The starting design was a 91-residue helical minibinder directed against an HPt domain-containing protein from Spirosoma.

Target sequence: MRPDIDVASTQLDQKDMTMEEGSRLEPMTLSYSLDRNLLNELYGDDIDYATSMFETFLEEVLPEFNTIEPLLEQQRWEDVRQLAHKLRPTLGMVGLSDMEMLLAQFEVAVETSVESKRIHRLWHLFHADLMSCKPLVEAEWQRLLTKTKS

Starting binder sequence: MSRRRRRRRRRRRRVEAFQRRAERLFRRIRAVRSSSDPSAASSAARDSISDSYEYLYFSYRAFKRQIGDSPDIEAMRRLLERLYRLVYNPQ

The binder sat mainly on its second helix. Binder Y55 and F58 lay against a largely nonpolar target patch that included M93, while R61 and R65 paired with target glutamates and D51 with target R88. From helix 1, R10 and R14 reached target D46. Nothing was assayed: all structures and effects on binding are model predictions.

The first design carried L80→W, at a helix 3 position with no steady target contact. The mutation was predicted to weaken binding greatly, and no reliable pose emerged. Contacts did not explain this, though the bulky indole may have disturbed the binder's own packing.

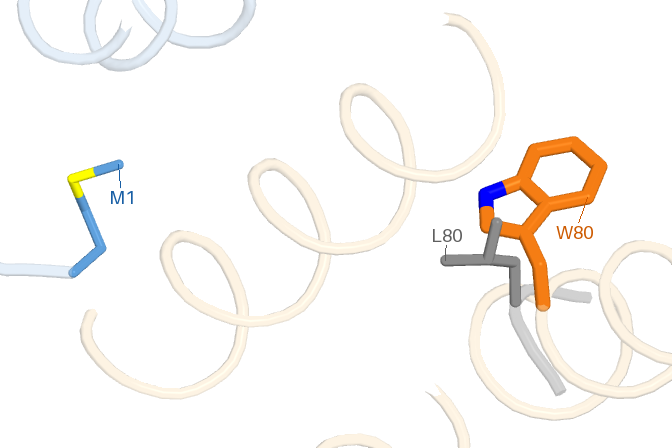
L80→W near target M1, with the old side chain gray, the new one orange and target residues blue. These views use one predicted model apiece and draw its polar contacts as dashes; the text follows the consensus of the predictions, so the two can differ.

A62→S altered a helix 2 residue that lay against target M53 and hydrogen-bonded through its backbone to target S52. Predicted affinity decreased relative to the current lead. Serine hydrogen-bonded to both residues and touched target T56, but binder R65 lost its packing on target E55. This close-fitting site may accommodate a methyl group better than a hydroxyl that must shed water.

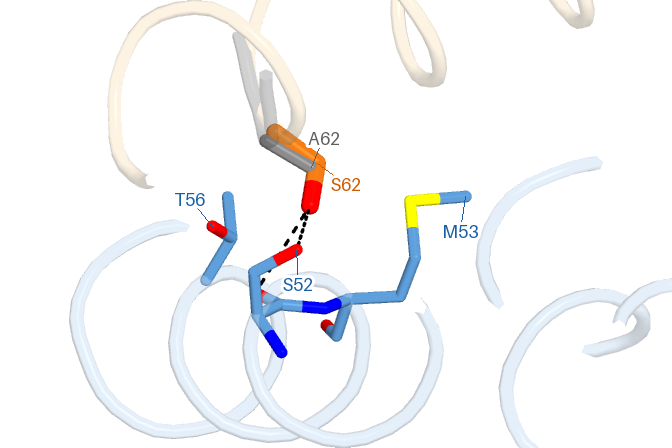
A62→S with target S52, M53 and T56.

S50→A removed a helix 2 hydroxyl that hydrogen-bonded to target H85. Judged against the current lead, it conferred diminished predicted binding. Alanine only grazed the histidine, suggesting that the polar contact had been useful.

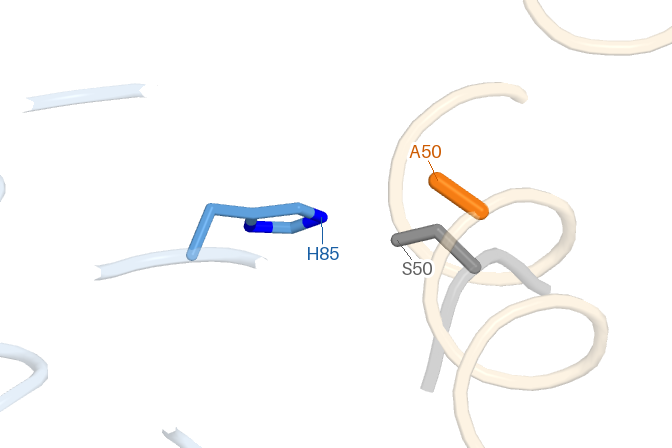
S50→A with target H85.

E81→M replaced a helix 3 glutamate that had no persistent contact with the target. In the model, it made the binder bind far worse, with no dependable placement. The interface offered no explanation; the charge may have mattered within the binder itself.

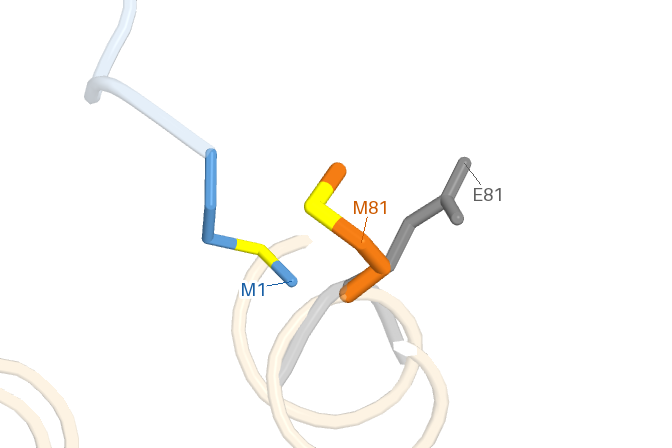
E81→M overlaid on the earlier design's pose, with target M1.

The next design combined F58→S and R65→H in helix 2. F58 had nestled among target M53, T56, F57, V61, T90 and M93, and R65 had formed salt bridges to target E55 and E60. Together they were predicted to weaken binding severely, leaving no credible pose. Losing either the buried ring or the long cation could have been responsible, and the design did not separate them.

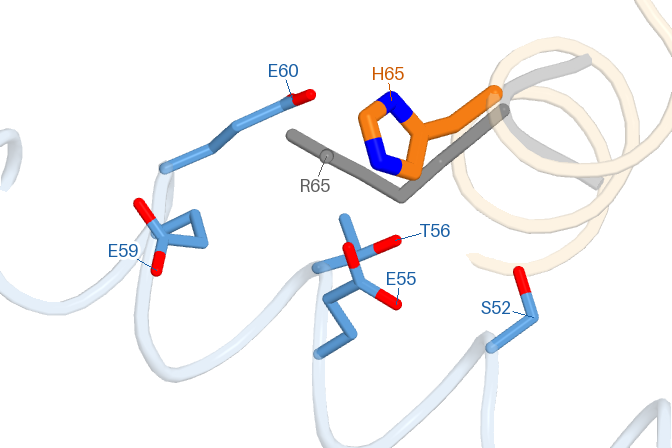
R65→H overlaid on the earlier design's pose, with target S52, E55, T56, E59 and E60.

S50→V returned to the serine that hydrogen-bonded to target H85. Computed affinity fell below that of the current lead. Valine packed against the histidine but, like alanine, could not hydrogen-bond to it, so nonpolar contact seemed a poor substitute for the hydroxyl.

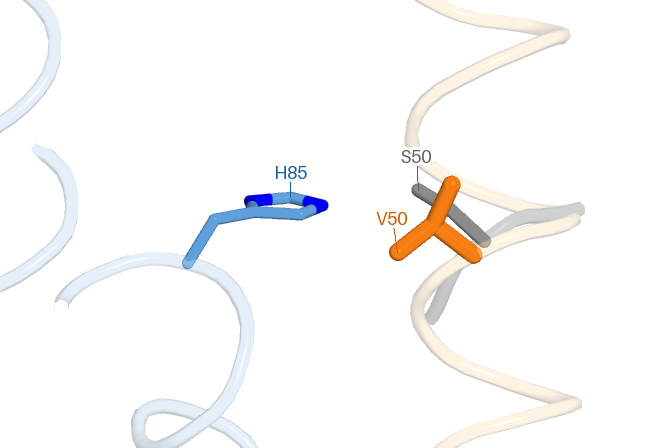
S50→V with target H85.

Y53→M changed a helix 2 tyrosine that did not consistently touch the target. Compared with the current lead, it conferred greatly diminished predicted binding, and the complex could not be placed with confidence. No lost target contact accounted for this, although the ring may have supported the binder's fold.

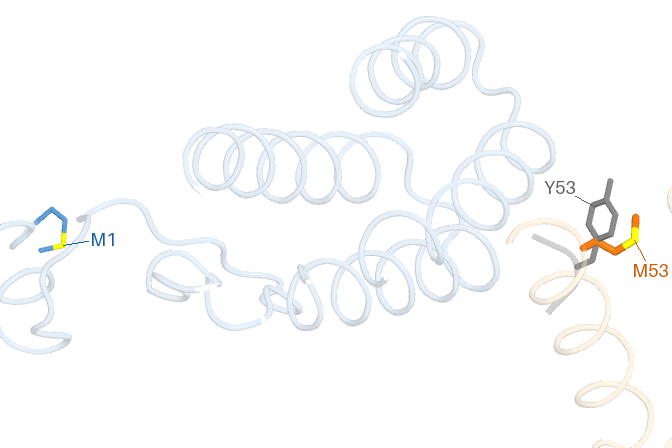
Y53→M with target M1.

L80→F revisited the helix 3 leucine that lay clear of the target. It made the modelled binder bind worse. Phenylalanine also formed no steady contact, although binder Y55 gained packing on target P89. Both aromatics tried here were unfavorable, the larger more so, consistent with limited room inside the binder.

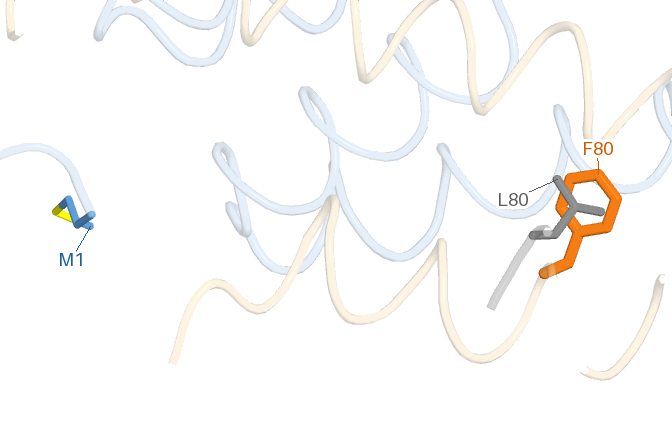
L80→F with target M1.

Q66→L replaced a helix 2 glutamine that rested on target S52. The mutation improved predicted binding, and this design became the current lead. Leucine packed on target D48 instead, and binder D51 gained a hydrogen bond to target H85. A nonpolar side chain may have covered this edge of the site at a lower desolvation cost than an amide.

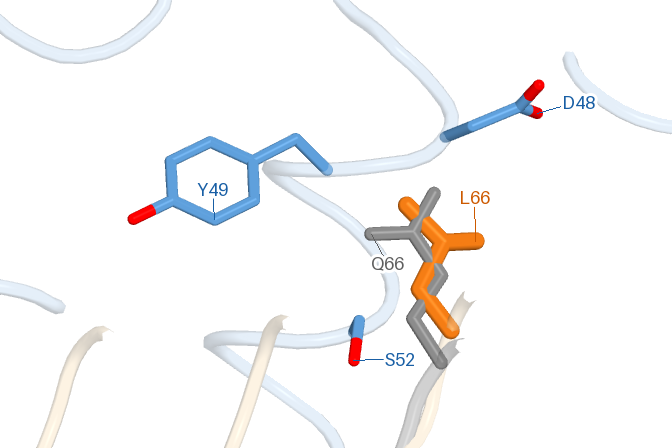
Q66→L with target D48, Y49 and S52.

L66→A then shortened the leucine lying against target D48. Predicted affinity dropped sharply relative to the current lead, so leucine was retained. Alanine scarcely reached target S52, and the pose shifted, breaking contacts from binder R10, R14 and D51 to target D48, D46 and H85, respectively. Position 66 apparently needed reach as well as nonpolar character.

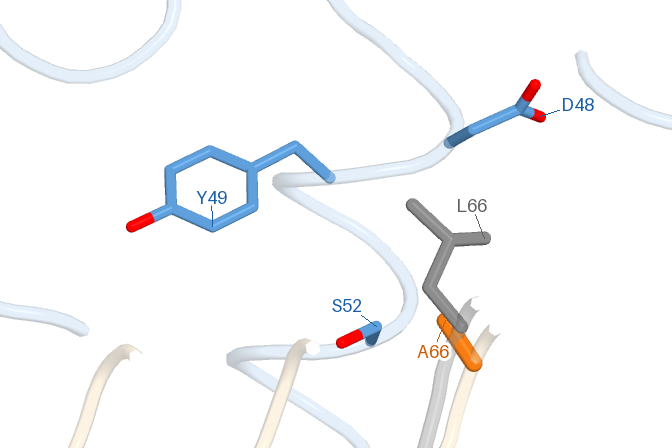
L66→A with target D48, Y49 and S52.

E54→S shortened a helix 2 glutamate that packed on target K86. Against the current lead, it conferred improved predicted binding and was carried forward with L66. Serine contacted target K86 and P89 in a shifted pose. Binder F58 moved off target M53 and T56 onto K86, and binder R10 lost its salt bridge to target D48. Despite the neighboring lysine, a small side chain seemed preferable to an acid, perhaps because it let the helix settle more comfortably.

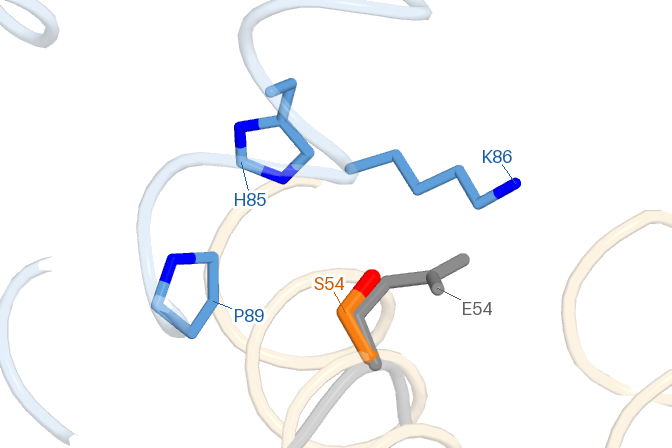
E54→S with target H85, K86 and P89.

R14→Y replaced a helix 1 arginine that paired with target D46, packed on Y49 and hydrogen-bonded to the backbone of L42 and Y43. In the prediction, it made the binder bind worse. Tyrosine still touched target D46 and Y49 and hydrogen-bonded to the former, but the pose moved and neighboring binder arginines changed partners. The phenol probably could not replace both the charge and the backbone bonds of the guanidinium.

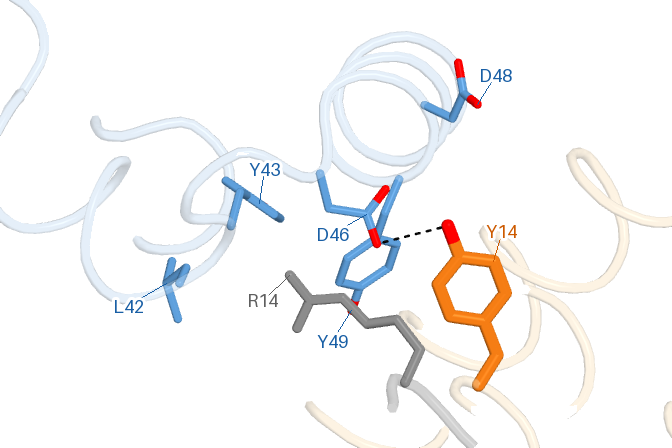
R14→Y with target L42, Y43, D46, D48 and Y49.

R65→Q neutralized an arginine that, in the current lead, formed salt bridges to target E59 and E60 and a hydrogen bond to T56. It was predicted to weaken binding. Glutamine hydrogen-bonded to target E55 and T56 in a shifted pose, but the salt bridges were gone. This acidic stretch appeared to favor a long, positive side chain.

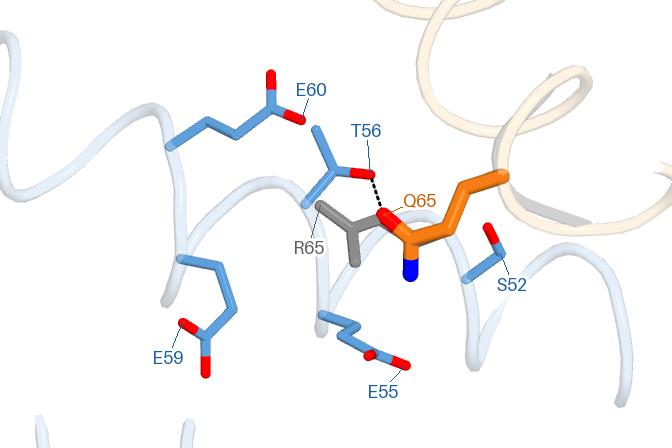
R65→Q with target S52, E55, T56, E59 and E60.

R10→N in helix 1 and D51→V in helix 2 were introduced together. R10 had packed on target D45 and paired with D46, while D51 had paired with target R88. Predicted affinity increased relative to the current lead, and both mutations were kept. The pose shifted: N10 lay against target D46, V51 packed on target H85 and P89, and binder R9 gained a salt bridge to target D45. The new contacts may have outweighed the lost ion pairs, but neither mutation could be credited alone.

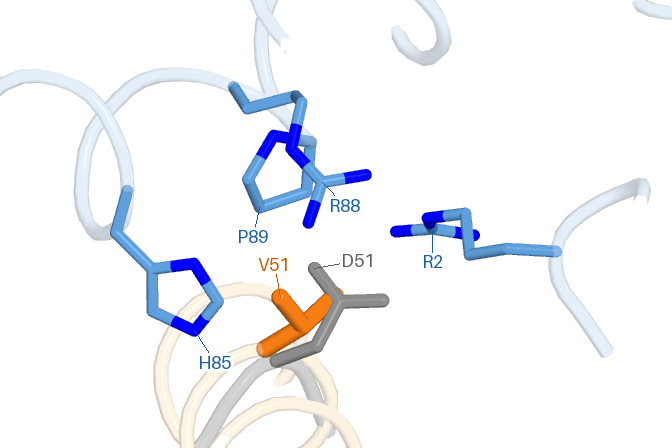
D51→V with target R2, H85, R88 and P89.

Y55→H exchanged a helix 2 tyrosine that packed on target L42, P89 and M93. Judged against the current lead, it conferred essentially no change in predicted binding, and tyrosine stayed. Histidine kept contact with target P89 and M93 but not L42, suggesting that the smaller ring supplied the packing that mattered.

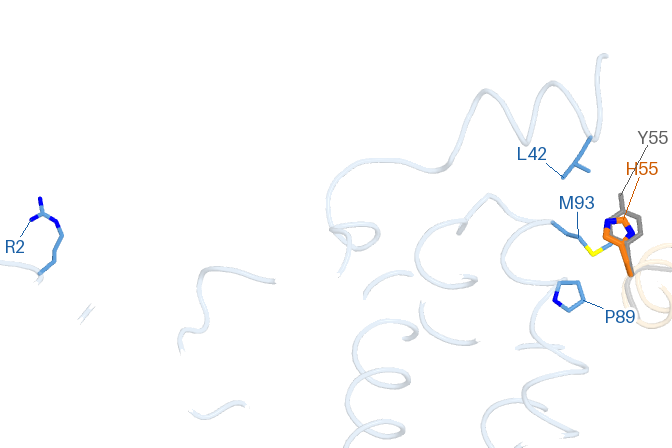
Y55→H with target R2, L42, P89 and M93.

The best design overall carried R10→N, D51→V, E54→S and Q66→L. It was predicted to bind far better than the starting design, through a confidently modelled interface.

Final binder sequence: MSRRRRRRRNRRRRVEAFQRRAERLFRRIRAVRSSSDPSAASSAARDSISVSYSYLYFSYRAFKRLIGDSPDIEAMRRLLERLYRLVYNPQ

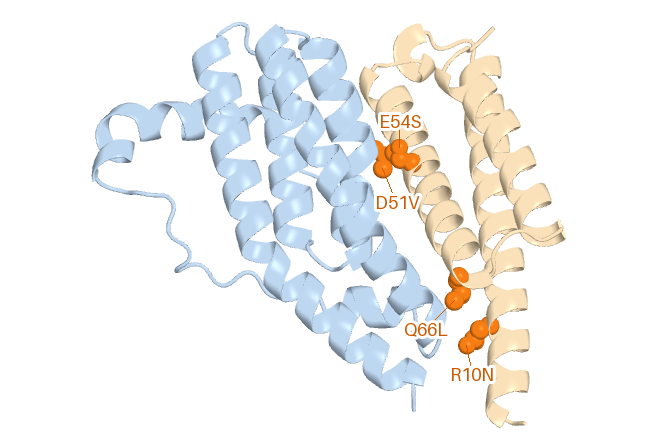
The final complex, with the target pale blue, the binder pale orange and side chains that differ from the start as orange spheres.

Overall, the predictions favored an interface carried by helix 2, with a nonpolar center and polar contacts around it. Binder F58 lay against target V61, K86, L87, T90 and M93, although its contribution was never isolated. Beside it, either tyrosine or histidine served at position 55. The target surface at H85, K86 and P89 favored a hydroxyl at binder position 50 and serine over glutamate at 54; valine at 51 also fitted, but was tested only alongside N10. Position 62 favored alanine over serine, and 66 favored leucine against target D48 and Y49. Arginine was preferred at 14, facing target D46, and at 65, facing target E59 and E60.

The predictions argued against neutralizing those arginines, removing the hydroxyl at 50 or shortening 66 to alanine. They also disfavored aromatics at 80 and methionine at 53 or 81, even though none of these binder positions steadily touched the target.